Scientist: Which surface of the target, a nitrogen fixation-related protein from Alphaproteobacteria, does this nanobody cover?

Target: MTGASFRIAVASQNFRTITPHAGKTRRWLVFDCEEDSGAIVPADRLDLPRGMAIHDWGDRADPHPLFEMDAVIVASCGAGFLRRLGRHGVRVAVAATPDPEAEVANFLASGAMQTPFEVYLADTMARAAANHAH

Starting nanobody: QVQLVESGGGLVQAGGSLRLSCAASGSTSSIFATGWYRQAPGKERELVAAISGSGGSTYYADSVKGRFTISRDNAKNTVYLQMNSLKPEDTAVYYCAADTATSDRLYWGQGTQVTVSS

A model of the two together, with the target as the first chain:
Amino acid sequence: MTGASFRIAVASQNFRTITPHAGKTRRWLVFDCEEDSGAIVPADRLDLPRGMAIHDWGDRADPHPLFEMDAVIVASCGAGFLRRLGRHGVRVAVAATPDPEAEVANFLASGAMQTPFEVYLADTMARAAANHAH
Amino acid sequence: QVQLVESGGGLVQAGGSLRLSCAASGSTSSIFATGWYRQAPGKERELVAAISGSGGSTYYADSVKGRFTISRDNAKNTVYLQMNSLKPEDTAVYYCAADTATSDRLYWGQGTQVTVSS
Repeated sequence: MTGASFRIAVASQNFRTITPHAGKTRRWLVFDCEEDSGAIVPADRLDLPRGMAIHDWGDRADPHPLFEMDAVIVASCGAGFLRRLGRHGVRVAVAATPDPEAEVANFLASGAMQTPFEVYLADTMARAAANHAH
Repeated sequence: QVQLVESGGGLVQAGGSLRLSCAASGSTSSIFATGWYRQAPGKERELVAAISGSGGSTYYADSVKGRFTISRDNAKNTVYLQMNSLKPEDTAVYYCAADTATSDRLYWGQGTQVTVSS
């Protein structure tokens, strides 16, 4: 099966551009993406209820719409955000520009989805191990 | 704060098996991933296997693929490393480590010695 499809969410407080403060953001643009065709299709908008931004969700493992994504794209994020998504198998990428569809395309072209998630997990742990300095 | 306690190390003949356990306590819901590292004398500590906090993804170093299996019991907050077909080259101190959302560095256990004799 070479026709992989992915669901990718982009942090967007205004539903037009990629906006900062991913951990506090309740609004997300959702795209359905097809590997074979290269299609990037707007699929949904998330306007999460109060208390459901990742910062407010904290370490809760309860079901969350962002945990159903293959990846999320943000303007910036801290280690806590990255790890809270990553523990549920969700990759986090940082956008270079504020254009949602362009950044989804850039992420897919990077080959990130062809890298097995267990490699992403091991790389994240390796960076944490390197932070052992006093 | 996360505390990790390893157990299950010991002396075993080549070809044998051991199961290591890593019991976690404290803020365990913050764990992104738990891993087993090992360090042989004079060598750098290396990641051997890792498992995501939700249990859906596992990683193995090439040197242990097919011989070691990492697993978790979420109800017990415990991660296991089943080590089969052990070789003298697997002799090391094995450390459990947790990567969490609350720290930019790993939490470590105190280690358990595994010695594989010829």

Colleague: A mostly helical one, with an arginine-rich stretch at R83, R84 and R87 and a largely nonpolar face around L121, M125 and A128. Numbering runs sequentially along each chain, without an antibody scheme. Every structure and outcome here is computed, not measured.

Scientist: What does S to Y at position 103, in CDR3, do?

Colleague: The design ranks far lower than the starting one, our incumbent. Serine only grazes target R83, and with tyrosine no reliable pose emerges, perhaps for lack of room.

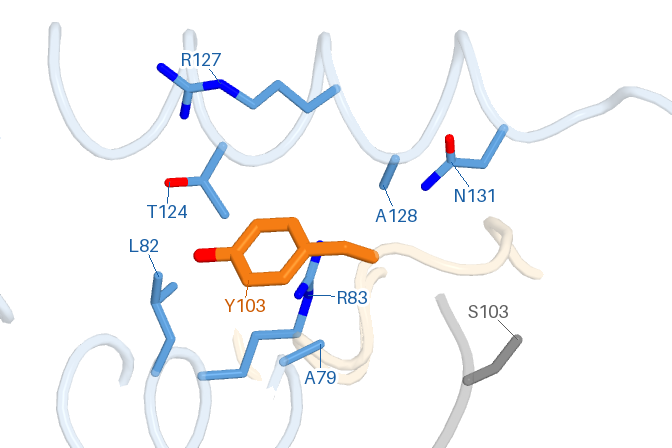
S to Y at position 103, overlaid on the incumbent's pose near target R83, T124 and R127, with the old side chain gray, the new orange and target residues blue. Each close-up shows one of several predicted models, with close polar atoms joined by dashes; only those that persist from model to model count as bonds in the text.

Scientist: And L to F at position 106, also in CDR3?

Colleague: It underperforms badly in silico. Leucine rests on target A128 and A129, and phenylalanine additionally reaches M125 and H132. However, binder A101 leaves target R84, and binder D104 and R105 lose target N131, suggesting the ring displaces the loop.

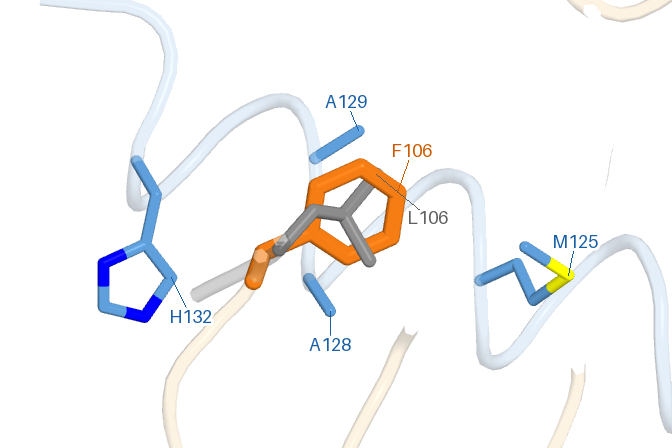
L to F at position 106, with target M125, A128, A129 and H132.

Scientist: What about S to F at position 52, in CDR2?

Colleague: Predicted binding is much weaker. Serine skims target L121, whereas phenylalanine lies against L121 and A122, and CDR3 gains backbone hydrogen bonds to target R83. The likely cost is in CDR1, where binder S29, F32 and A33 lose target R87, T124 and L121, respectively.

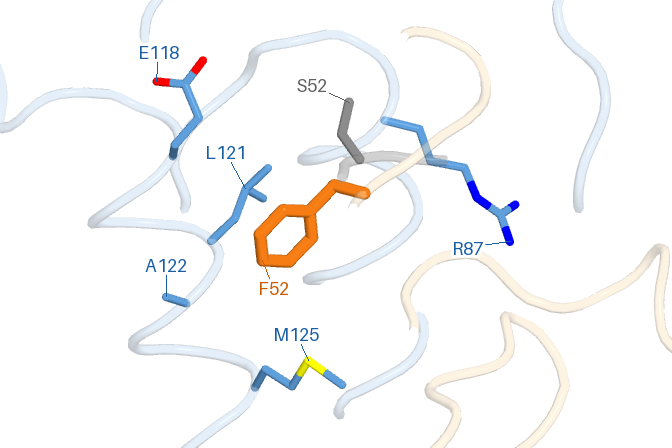
S to F at position 52, with target R87, L121 and A122.

Scientist: Next door, G to E at position 53?

Colleague: That ranks far lower. Glycine brushes target R87, but despite its complementary charge, glutamate yields no dependable pose. The loop may need glycine's compactness or backbone freedom.

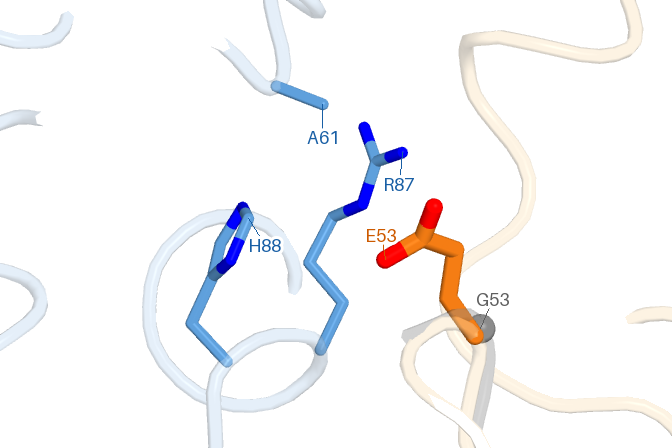
G to E at position 53, overlaid on the incumbent's pose near target R87 and H88.

Scientist: How does I to P at position 31, in CDR1, fare?

Colleague: It falls well below the incumbent. Isoleucine has marginal contact with target R87, and the proline design cannot be placed confidently. Proline restricts the backbone and removes its amide hydrogen, possibly distorting CDR1.

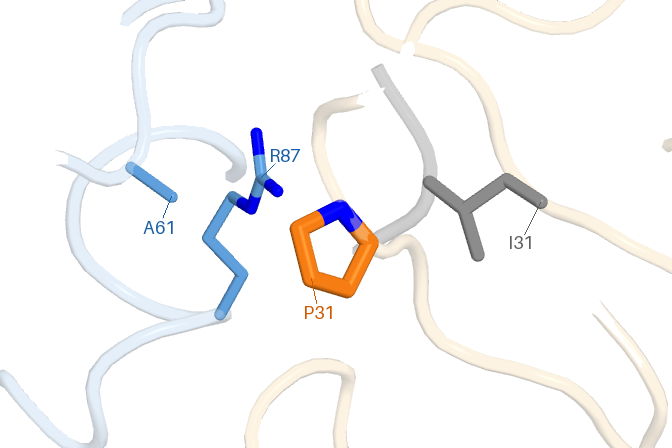
I to P at position 31, overlaid on the incumbent's pose near target A61 and R87.

Scientist: And S to L at position 30?

Colleague: Predicted binding is weaker. Serine hardly meets target D59, while leucine presses against it. Covering a carboxylate with hydrocarbon may cost hydration without supplying a hydrogen bond.

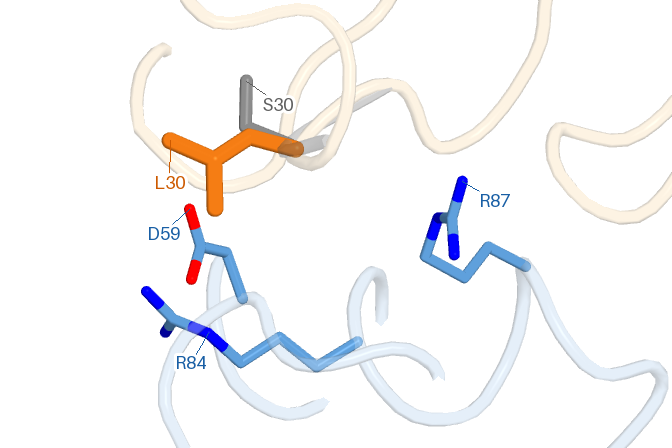
S to L at position 30, with target D59, R84 and R87.

Scientist: What happens with S to L at position 57, in CDR2?

Colleague: It underperforms heavily in silico. Serine sits at the edge of target F117 and L121, seemingly good company for leucine, yet the pose becomes uncertain. The contacts do not explain why.

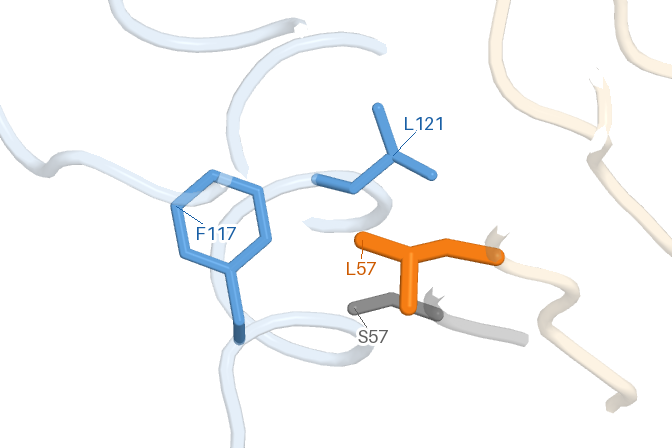
S to L at position 57, with target F117 and L121.

Scientist: In CDR3, A to V at position 101?

Colleague: The design ranks much lower. Alanine fits against target R84, and valine leaves no trustworthy pose. That spot may be too snug for a branched side chain.

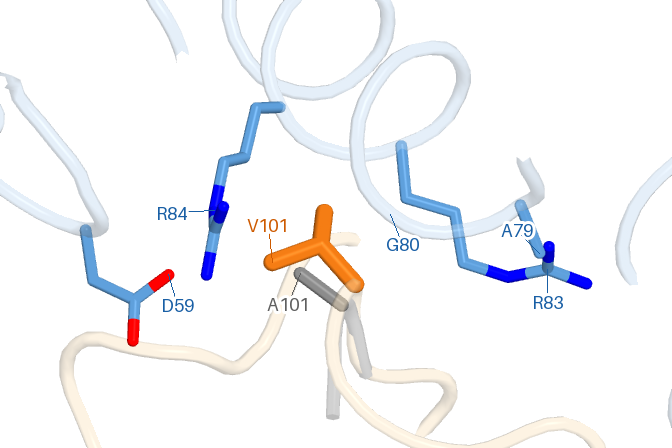
A to V at position 101, overlaid on the incumbent's pose near target G80, R83 and R84.

Scientist: What of D to N at position 104?

Colleague: It underperforms in silico. The backbone hydrogen bond to target N131 survives, and binder W108 gains target H132, but binder R105 slips off N131. The lost charge may help position the loop.

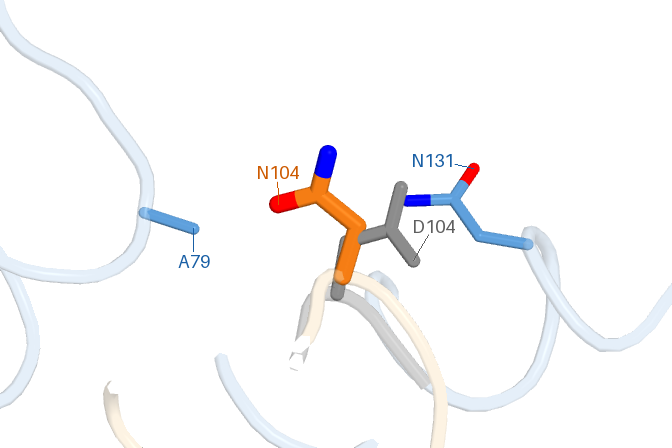
D to N at position 104, with target A79 and N131.

Scientist: How about S to W at position 30?

Colleague: Predicted binding is far weaker. Serine's light touch on target D59 gives way to an unreliable pose. As with leucine, nonpolar bulk seems unsuited to this charged spot.

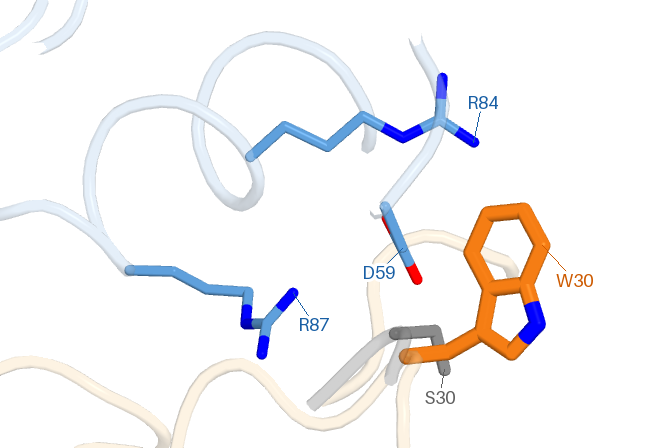
S to W at position 30, with target D59, R84 and R87.

Scientist: And T to I at position 100, in CDR3?

Colleague: That ranks far below the incumbent. Threonine scarcely contacts target R83, yet isoleucine gives no convincing pose. The hydroxyl might support the loop's shape, but the contacts cannot tell us.

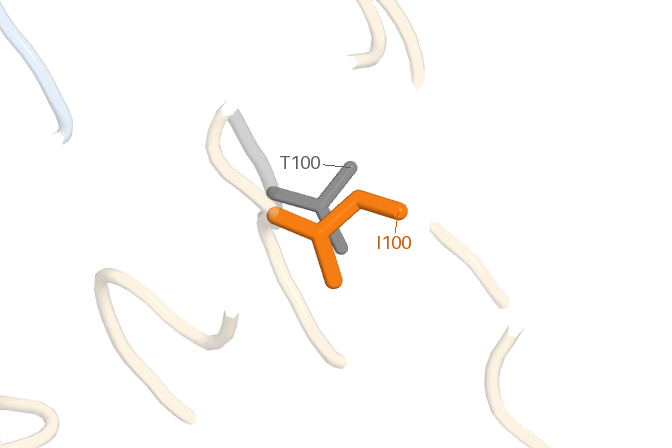
T to I at position 100, with no target residue close enough to draw.

Scientist: What does S to I at position 30 give?

Colleague: Much weaker predicted binding. Isoleucine leans on target D59, which serine only brushes, and binder R105 loses target N131. All the larger hydrophobic replacements tried here lose ground, suggesting a small polar residue fits best.

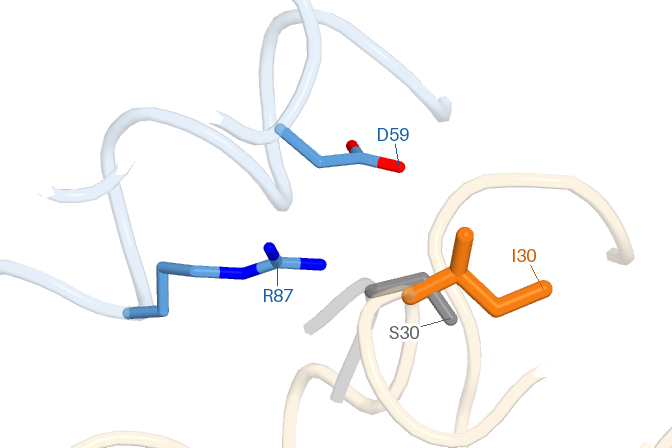
S to I at position 30, with target D59 and R87.

Scientist: And S to A at position 29, in CDR1?

Colleague: It outperforms the incumbent in silico and takes its place. The hydrogen bond to target R87 uses the binder's backbone, so it survives without the hydroxyl. Alanine may favor the loop's bound shape, though the unchanged contacts leave the gain unexplained.

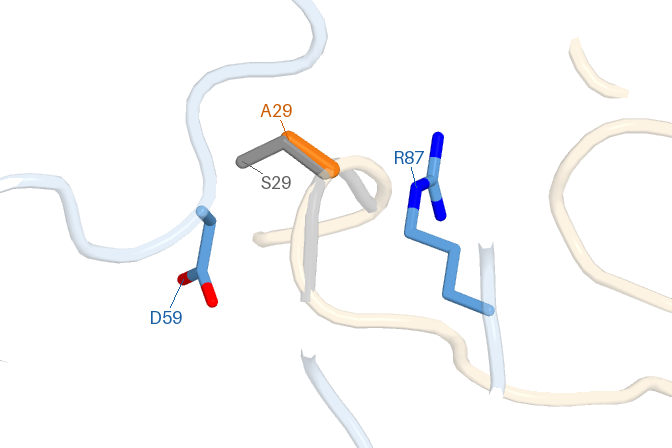
S to A at position 29, with target D59 and R87.

Scientist: With A29 kept, what about S to D at position 54, in CDR2?

Colleague: Predicted binding is stronger, making this the incumbent. Serine's hydrogen bond to the backbone of target R87 disappears, and aspartate only skims R87 and H88, while binder R105 gains target H134. Negative charge plausibly suits this arginine-rich patch, although no salt bridge appears.

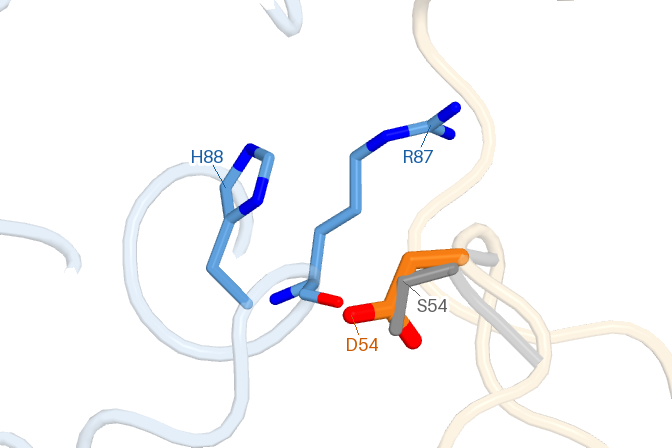
S to D at position 54, with target R87 and H88.

Scientist: On that background, G to Y at position 35, in CDR1?

Colleague: It ranks far lower. Glycine just reaches target M125, whereas tyrosine meets A129 and the pose shifts. Binder Y37 gains a hydrogen bond to target A129's backbone, but binder I31 loses its own to target R87, and binder F32 trades target G86 and T124 for R87 and M125. The ring probably pushes the nanobody out of place.

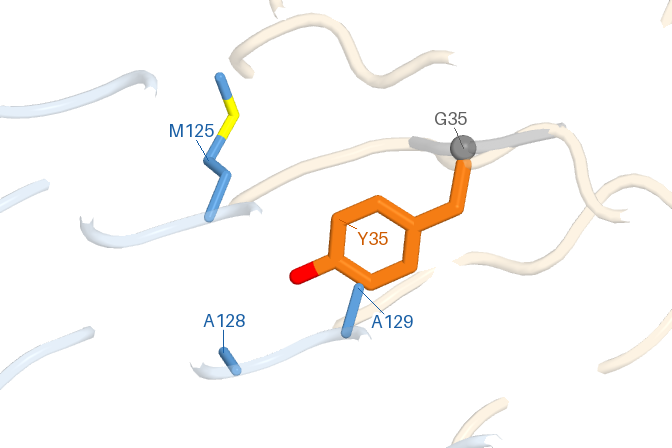
G to Y at position 35, with the incumbent overlaid on the new pose near target M125, A128 and A129.

Scientist: What about L to E at position 106?

Colleague: The design underperforms severely in silico. Leucine covers target A128 and A129, which offer a carboxylate no partner, and glutamate gives no credible pose. Together with phenylalanine, this suggests both size and nonpolar character matter.

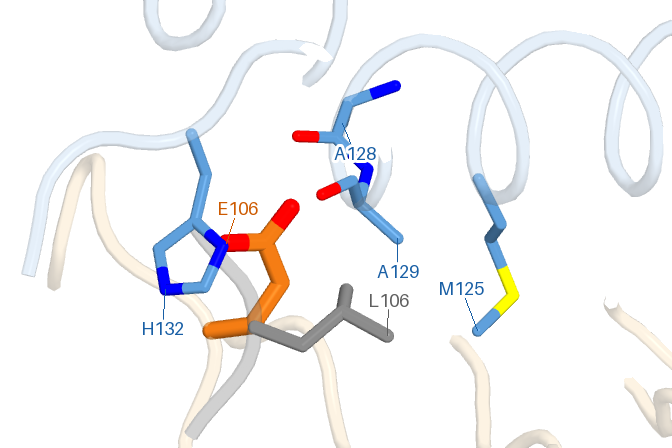
L to E at position 106, with target M125, A128, A129 and H132.

Scientist: And S to G at position 52?

Colleague: Predicted binding is much weaker. Serine lightly touches target R87 and L121, and with glycine the placement is uncertain. Since both enlarging and removing this side chain hurt, serine may hold CDR2 in shape while taking little room.

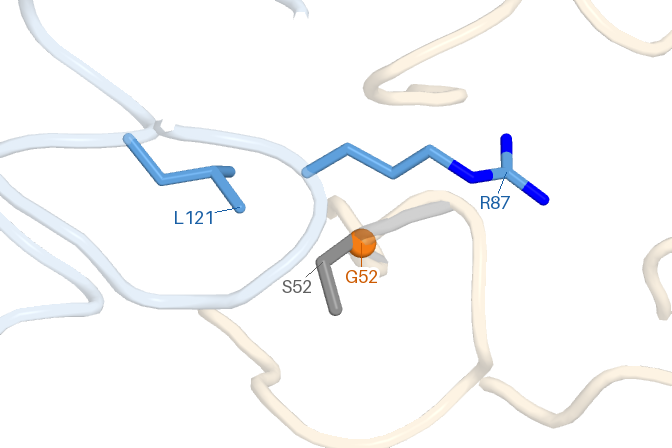
S to G at position 52, overlaid on the incumbent's pose near target R87 and L121.

Scientist: How does R to M at position 105, in CDR3, compare?

Colleague: It ranks far lower. Arginine lies along target N131 and H134, and methionine produces no secure pose. Length alone seems insufficient beside these polar residues.

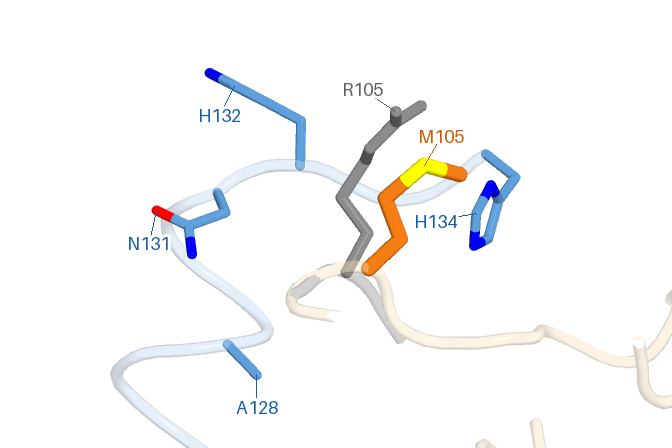
R to M at position 105, overlaid on the incumbent's pose near target N131, H132 and H134.

Scientist: So which design is best overall?

Colleague: The one combining S to A at position 29 with S to D at position 54. It ranks higher than the start, with a confidently predicted interface.

Final nanobody: QVQLVESGGGLVQAGGSLRLSCAASGSTASIFATGWYRQAPGKERELVAAISGDGGSTYYADSVKGRFTISRDNAKNTVYLQMNSLKPEDTAVYYCAADTATSDRLYWGQGTQVTVSS

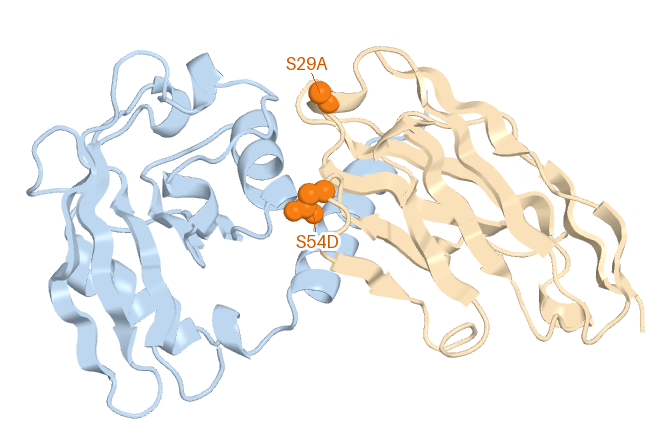
The whole final complex, with the target pale blue, the binder pale orange and the changed side chains as orange spheres.

Scientist: What does this target want from a binder?

Colleague: The predictions favor a nonpolar core with polar edges. Binder F32 spans target R83, G86, L121 and T124, binder A33 meets target L121 and M125, and binder L47 and Y59 cover target A122. Binder D99 forms a salt bridge with target R83. These positions carry contacts but go untested by replacement.

Around that core, target R87 takes hydrogen bonds from the binder's backbone at A29 and I31, and acidic D54 is favored nearby. Binder R72 puts a like charge close to target R87, a possible liability. In CDR3, the predictions favor small A101 against target R84, charged D104 and R105 beside target N131, and a medium aliphatic L106 over target A128 and A129.

They disfavor added bulk at binder positions 30, 35, 52, 53, 57, 101 and 103, proline at 31, glycine at 52 and isoleucine at 100. A light contact does not imply spare room, and a new one can come with losses elsewhere.